The binder covered a surface of the Bacillota CDI immunity protein domain-containing protein where exposed hydrophobic and aromatic side chains lay among many acidic ones. All structures and binding effects described here came from computation, not measurement.

Target sequence: MIINNKNKSKIEELLNLYYWVIGDEKLLFVLDKYSNCEGFGVENIWCCFANEFQEWEEDYFGESGVEYYFDYPALEKDCMVILTYKEFYEYLLDFCKKYVEKHSEEKDIIYEYLNNIKVNLNLNL

Starting sequence of the 63-residue minibinder: MLTVEDVDAALEYVLRNGDDLSEEDKMEALAILLKIKEALRVANGEDPETGTYEAWLERRRSR

Predicted starting complex, target first:
């Protein structure tokens, strides 16, 4: 099932589940993966970039973008959220701002990774 | 002994029987169970930082 991008509260709910499970201990590792246009995930919750599929592959979801995928039984059925690079970065930035409020000692490194991600996704923000 | 299948059963129980929980409490319960599932994978010798993600991608590519 693909979640409609007009349902922003549902998207936020699902991304919060993803980052909750990843945990604070893996946040810097995941940001490093994102700076290389690579996803990450653990059992039942996943994130991947469009460049990880070829257009002839069944799971191809476009030339650009980021997919968050939730395998049953993380949700009642398999579910995916597909974001543009801009949407992905905006949600990520919001999460990281909240994280830095509780972990101010990591502010500089977090924002360095965020800038690298923004540059590598060619975003004018 | 606790197994990944036991955790999957608990996840399924929360999904089927969690209607009395607030949405926030339901999501928190799911998240805790998923972290327990990861911990069991690590205890069984799996590498959470590289091995499981690449295996997941290969499963999607192999269809």
């Amino acid at each position: 099932m693909i979640i409609n991008n007009k349902n922003k509260s549902k998207i936020e709910e699902l991304l919060n589940l993803y980052y909750w499970v990843i945990g604070d201990e893996k946040l810097l590792f995941v940001l490093d993966k994102y700076s290389n246009c690579e996803g990450f995930g653990v059992e039942n919750i996943w994130c991947c970039f469009a460049n990880e599929f070829q257009e002839w592959e069944e799971d191809y979801f476009g030339e650009s973008g980021v997919e968050y995928y939730f395998d049953y039984p993380a949700l009642e059925k398999d579910c995916m959220v597909i974001l543009t690079y801009k949407e992905f970065y905006e949600y990520l930035l919001d999460f990281c701002k909240k994280y830095v409020e509780k972990h101010s000692e990591e502010k500089d490194i977090i924002y360095e990774y965020l800038n690298n991600i923004k540059v590598n996704l060619n975003l004018n923000l | 002994m606790l197994t990944v299948e036991d955790v999957d059963a608990a996840l399924e129980y929360v999904l089927r029987n969690g209607d009395d929980l607030s949405e926030e409490d339901k999501m928190e319960a799911l998240a805790i169970l998923l972290k327990i599932k990861e911990a069991l994978r690590v205890a069984n010798g799996e590498d959470p930082e590289t091995g499981t993600y690449e295996a997941w991608l290969e499963r999607r590519r192999s269809r």

The binder's first helix lay against the target loop around Tyr72 and Pro73. Its second ran past the target's Trp20 and Val21 toward Glu43, and its third covered the target's Trp46, Cys48 and Tyr69. The starting design served as the first lead.

## Variant 1: R60K

The binder's Arg60 rested against the target's Phe53 and Tyr69 and formed salt bridges with Asp59 and Glu67. Predicted affinity after R60K was essentially unchanged, so the replacement was not kept. Lysine still touched Tyr69 and paired with the target's Asp71, perhaps trading one acidic partner for another.

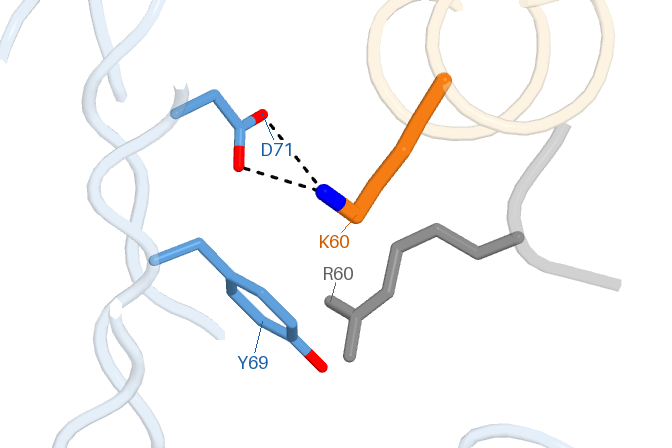
R60K near the target's Tyr69 and Asp71, with the old side chain gray, the new one orange and target residues blue. The close-ups each come from a single predicted structure, whose polar contacts are dashed; the discussion ignores those that don't recur across predictions.

## Variant 2: R61E

The binder's Arg61 hydrogen-bonded to the backbone of the target's Glu52 and touched Phe53. R61E was predicted to be neutral for binding and was set aside. Glutamate made no lasting contact, suggesting that the arginine had contributed little.

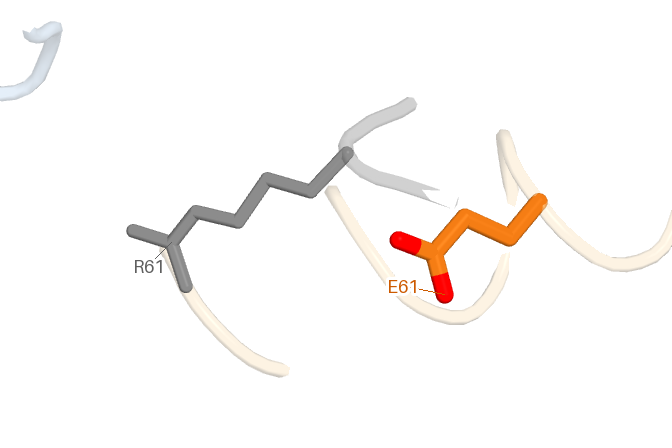
R61E, with no target residue near enough to be drawn.

## Variant 3: D8F/K35N

The binder's Asp8 grazed the target's Pro73, while Lys35 touched Val21, hydrogen-bonded to its backbone and paired with Glu25. Carrying D8F/K35N, the binder was predicted to bind far worse than the current lead. Its position on the target could not be modelled reliably. Asparagine lacks lysine's reach and charge, but the bulky phenylalanine could also have been responsible.

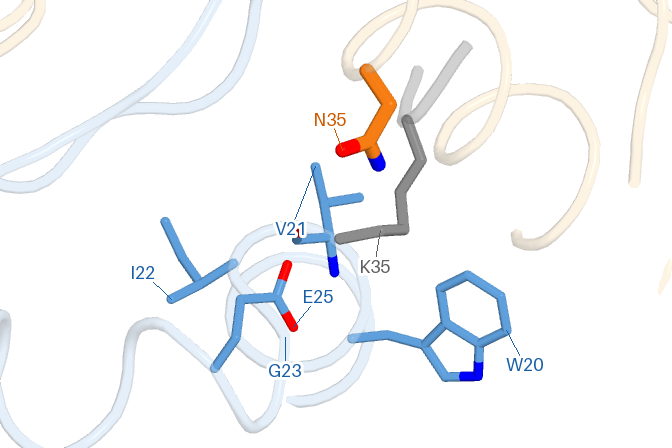
K35N laid onto the earlier pose, near the target's Val21 and Glu25.

## Variant 4: I32L

The binder's Ile32 only brushed the target's Trp20. Computed affinity after I32L stayed about the same, and the lead stood. Leucine made no sustained contact, as might be expected for a conservative replacement at the margin of the interface.

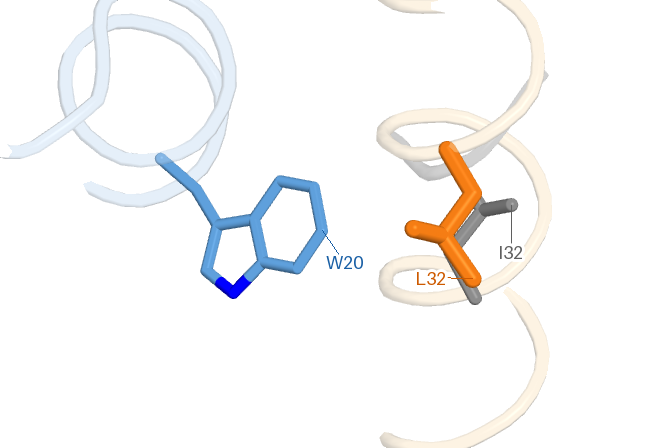
I32L beside the target's Trp20.

## Variant 5: R60L

This replacement returned to the binder's Arg60, which touched the target's Phe53 and Tyr69 and paired with Asp59 and Glu67. R60L was modelled as neutral and was not adopted. Leucine lay against Phe53 and Asp59 without any salt bridge, so charge here appeared dispensable.

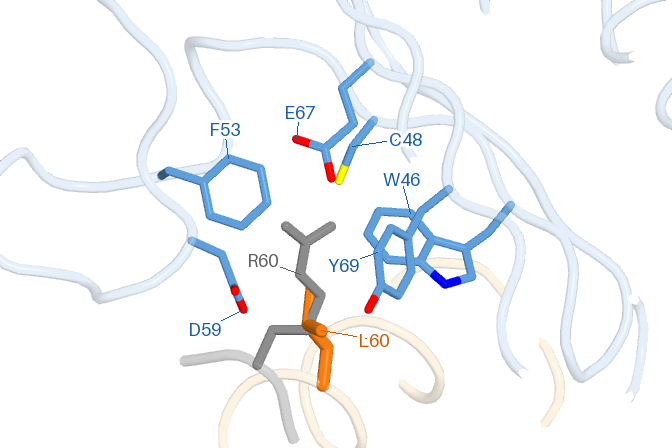
R60L among the target's Phe53, Asp59, Glu67 and Tyr69.

## Variant 6: M27Y/E28K

The binder's Met27 lay against the target's Glu13 and Leu17, while Glu28 had no lasting partner. Carrying M27Y/E28K, the binder was predicted to bind far better, and it became the current lead.

Tyr27 touched the target's Glu13 and Trp20 and hydrogen-bonded to Lys10, while Lys28 also reached Trp20. Tyrosine offers a broad ring with a polar tip, and lysine's charge may suit an acidic target. Their separate contributions could not be told apart.

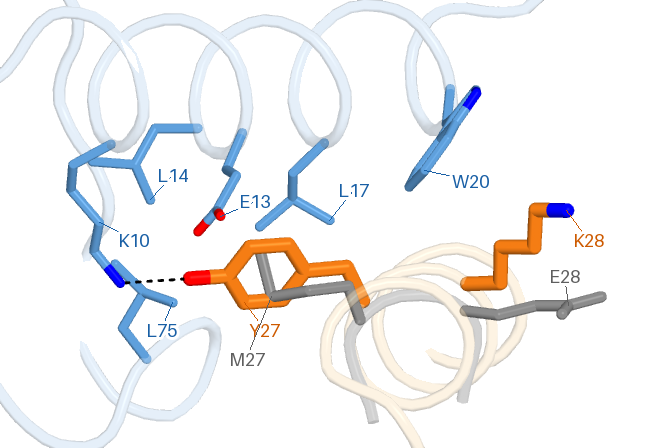
M27Y/E28K against the target's Lys10, Glu13, Leu17 and Trp20.

## Variant 7: R63M

The binder's terminal Arg63 formed a salt bridge with the target's Asp59. Predicted affinity after R63M was greatly reduced, and arginine stayed. Methionine found no stable contact, probably because an uncharged side chain had little to offer this acidic loop.

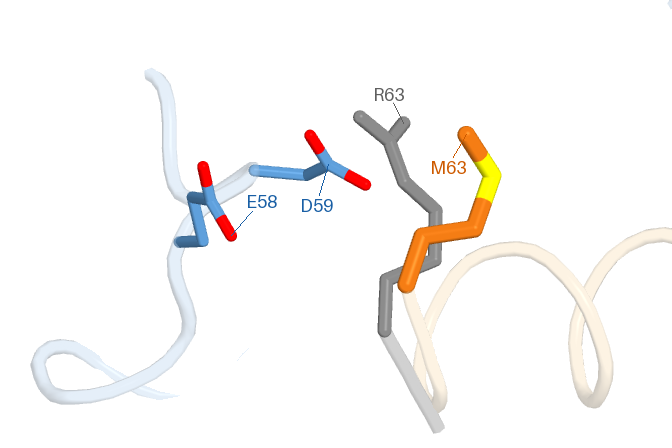
R63M near the target's Glu58 and Asp59.

## Variant 8: E12G

The binder's Glu12 leaned on the target's Tyr72 and hydrogen-bonded to it. E12G was computed to be strongly unfavorable and was dropped. Glycine lost both interactions, and its flexibility may also have loosened the first helix.

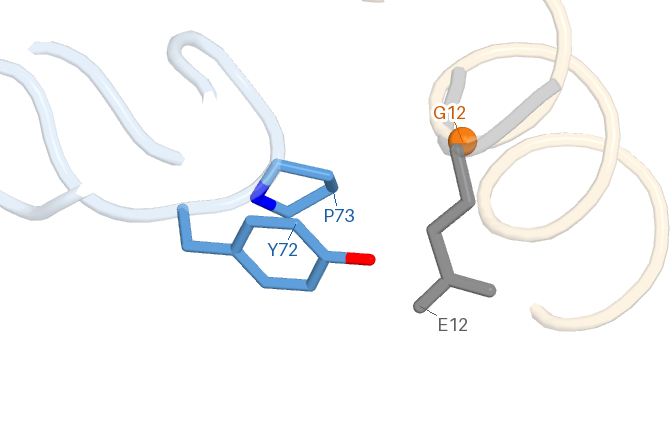
E12G beside the target's Tyr72 and Pro73.

## Variant 9: E12S/W56F

The binder's Glu12 held the target's Tyr72, while Trp56 covered Trp46, Cys48 and Tyr69 and hydrogen-bonded to Asp71. With E12S/W56F, the binder was predicted to bind far worse than the current lead.

Serine kept a hydrogen bond to Tyr72 but no longer lay against it. Phenylalanine covered the same residues as tryptophan but, lacking a ring NH, lost the bond to Asp71. Either loss may have mattered.

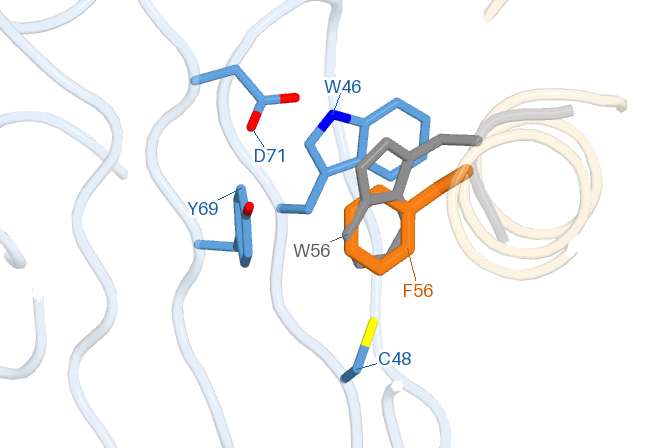
W56F against the target's Trp46, Cys48, Tyr69 and Asp71.

## Variant 10: Y27T/L57F

The binder's Tyr27 bonded to the target's Lys10 and touched Glu13 and Trp20, while Leu57 met Glu52 and Phe53. Modelled affinity after Y27T/L57F fell sharply, and neither replacement was kept. Threonine touched the target's Leu17 and Trp20 but lost Lys10, and phenylalanine shifted to Asp59. Losing the tyrosine was a plausible cause, though it was not tested alone.

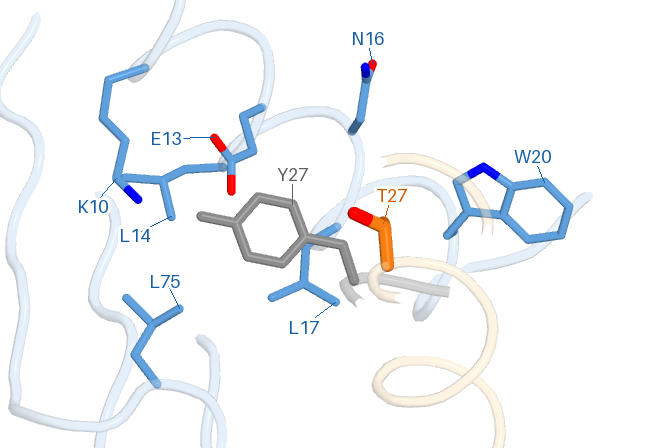
Y27T near the target's Lys10, Glu13, Leu17 and Trp20.

## Variant 11: Y53K

The binder's Tyr53 lay against the target's Gly39, Phe40 and Trp46, with hydrogen bonds to Glu52 and the Cys47 backbone. Y53K was predicted to be favorable for binding and entered the current lead.

Lysine stretched along the target's Trp46 and Cys48 and formed a salt bridge with Glu52. Its hydrocarbon stem probably replaced some of the ring's packing, while its charged tip complemented the nearby acid.

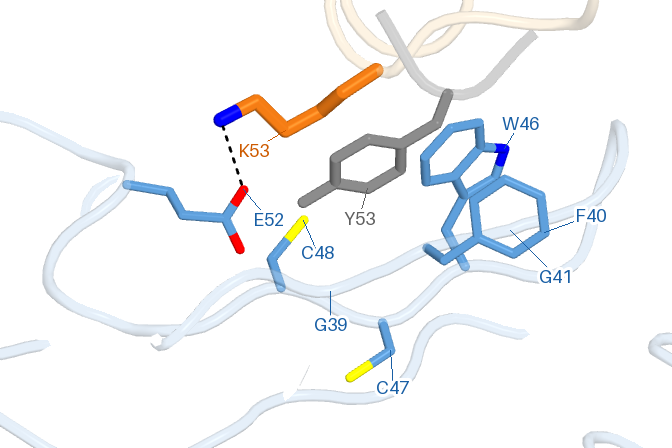
Y53K near the target's Trp46, Cys48 and Glu52.

## Variant 12: K37H

The binder's Lys37 formed a salt bridge with the target's Glu43 and a hydrogen bond with Asn44. Carrying K37H, the binder was expected to bind far worse, so lysine remained. Histidine hydrogen-bonded to Glu43, but the salt bridge and the Asn44 bond disappeared, probably because it is shorter and mostly uncharged.

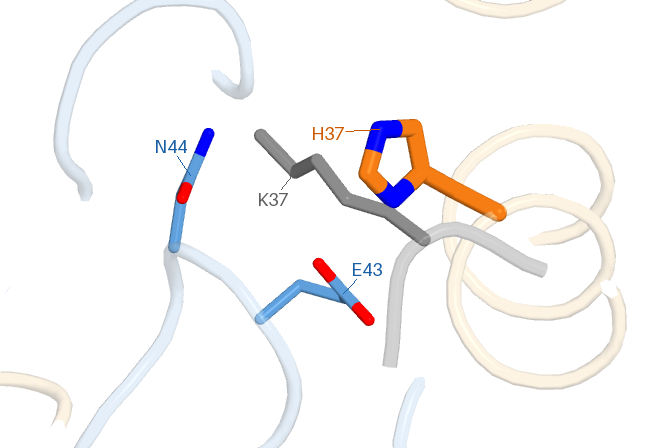
K37H beside the target's Glu43 and Asn44.

## Variant 13: R41N

The binder's Arg41 also lay against the target's Glu43 and paired with its charge. Predicted affinity after R41N dropped steeply, and the lead was retained. Asparagine made only a hydrogen bond to Glu43, apparently a poor substitute for a long, charged side chain.

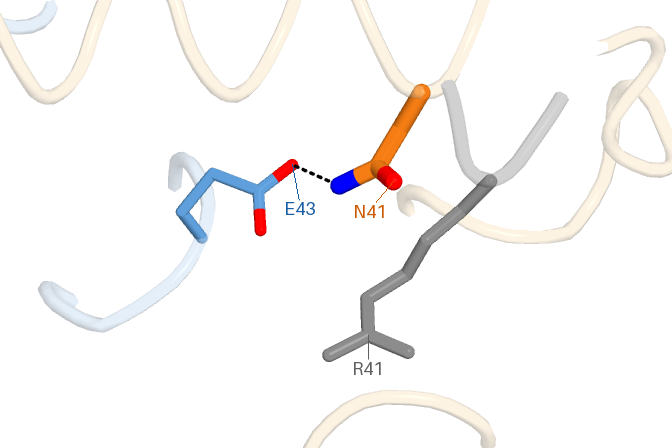
R41N facing the target's Glu43.

## Variant 14: K35R

The binder's Lys35 bonded to the backbone of the target's Val21 and paired with Glu25. K35R was computed to be favorable and was carried forward. Arginine preserved those interactions, settled against Val21 and added a hydrogen bond to the target's Ile22 backbone. Its branched guanidinium group probably helped by addressing neighboring carbonyls at the end of this target helix.

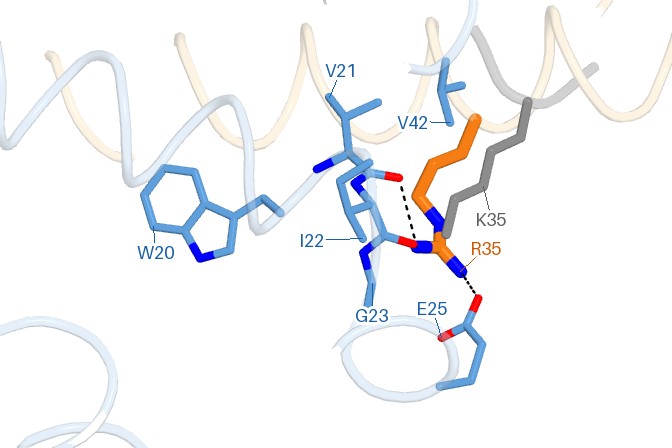
K35R near the target's Val21, Ile22 and Glu25.

## Variant 15: Y27W/L34D

The binder's Tyr27 now bonded to the target's Lys10 and touched Glu13, Leu14, Leu17, Trp20 and Leu75. The binder's Leu34 sat among the target's Val21, Asn44, Ile45 and Ala74. With Y27W/L34D, the binder was predicted to bind far worse than the current lead.

Tryptophan lost the Lys10 hydrogen bond and the Leu17 and Trp20 contacts. Aspartate gave up leucine's largely nonpolar partners and lay against the target's Glu43, a like charge. Both replacements could have contributed.

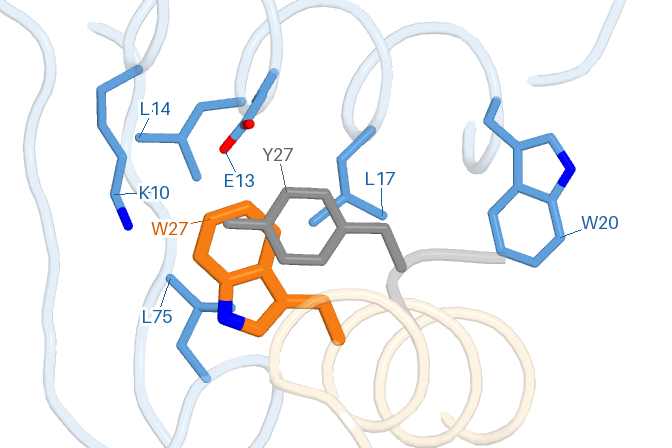
Y27W among the target's Lys10, Glu13, Leu14, Trp20 and Leu75.

## Variant 16: E23D/L30F

The binder's Glu23 paired with the target's Lys10 while lying near Glu13, and Leu30 skimmed Leu17, Pro73 and Ala74. Computed affinity after E23D/L30F was much lower, and both were discarded.

Aspartate lost the salt bridge but stayed near the like-charged Glu13. Phenylalanine met Leu17, and the binder's Tyr27 lost its bond to Lys10. A shortened acid, a crowding ring or both may have disturbed this patch.

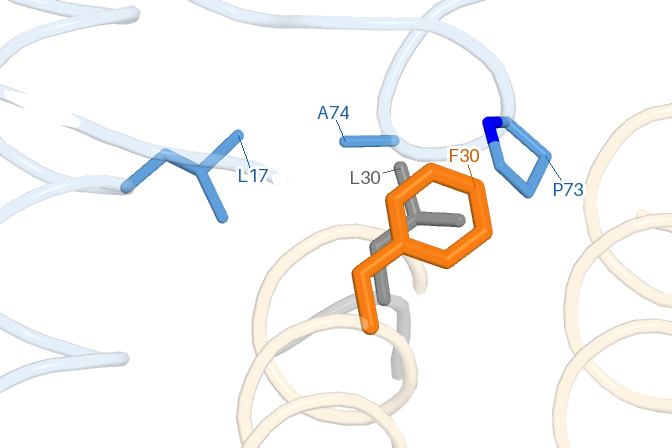
L30F near the target's Leu17, Pro73 and Ala74.

## Variant 17: K53W

The binder's Lys53 touched the target's Trp46 and paired with Glu52. K53W was predicted to be unfavorable, so lysine stayed. Tryptophan contacted the target's Trp46, Glu52 and Phe53 but could form no salt bridge. As with the original tyrosine, aromatic bulk seemed less useful here than charge.

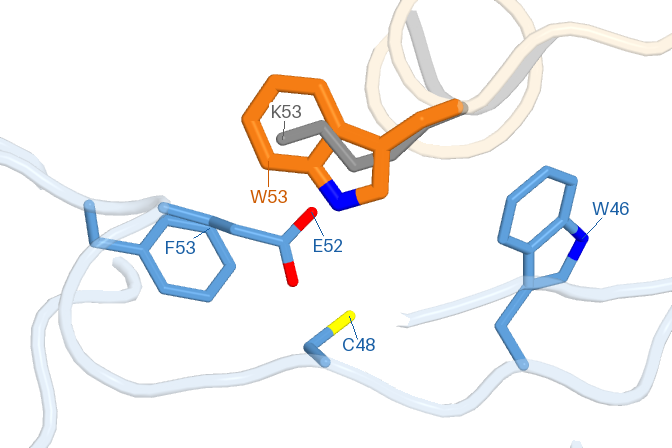
K53W against the target's Trp46, Glu52 and Phe53.

## Variant 18: K37R

The binder's Lys37 engaged both Glu43 and Asn44 on the target. Carrying K37R, the binder was predicted to bind worse than the current lead. Arginine kept the Glu43 salt bridge but, like histidine, lost the Asn44 bond. Retaining the charge may explain why its computed penalty was smaller than histidine's.

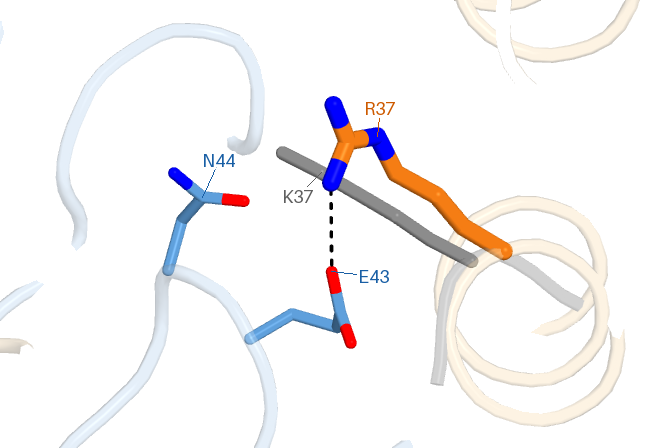
K37R beside the target's Glu43 and Asn44.

## The final design and what the target favored

The best design was variant 14, carrying M27Y/E28K/K35R/Y53K. It was predicted to bind far better than the starting design, with a confidently modelled interface.

Final sequence: MLTVEDVDAALEYVLRNGDDLSEEDKYKALAILLRIKEALRVANGEDPETGTKEAWLERRRSR

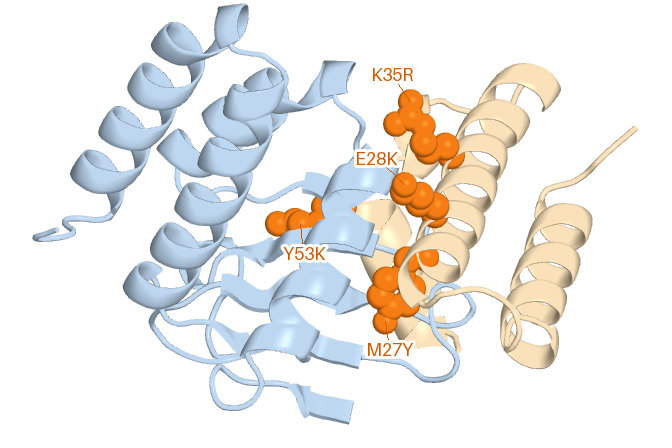
The final complex, with the target pale blue, the binder pale orange and the replaced side chains shown as orange spheres.

The predictions favored long, positively charged binder side chains facing the target's acids: Arg35 at Glu25 and the nearby backbone, Lys37 at Glu43 and Asn44, Arg41 at Glu43, and Lys53 at Glu52. They also favored Arg63, which paired with the target's Asp71 and Asp78 in the final model. Shape mattered too, since arginine was preferred at binder position 35 and lysine at 37.

The models also favored the binder's Glu12 against the target's Tyr72, and Tyr27 with Lys28 around the target's Trp20. Nonpolar Leu34, aromatic Trp56, acidic Glu23 and Leu30 appeared worth keeping in the binder, although each was replaced only alongside another residue. Binder positions 32, 60 and 61 tolerated the replacements tried.

The predictions argued against removing the positive charge at binder positions 37, 41 and 63, placing glycine at 12, or putting an aromatic ring at 53.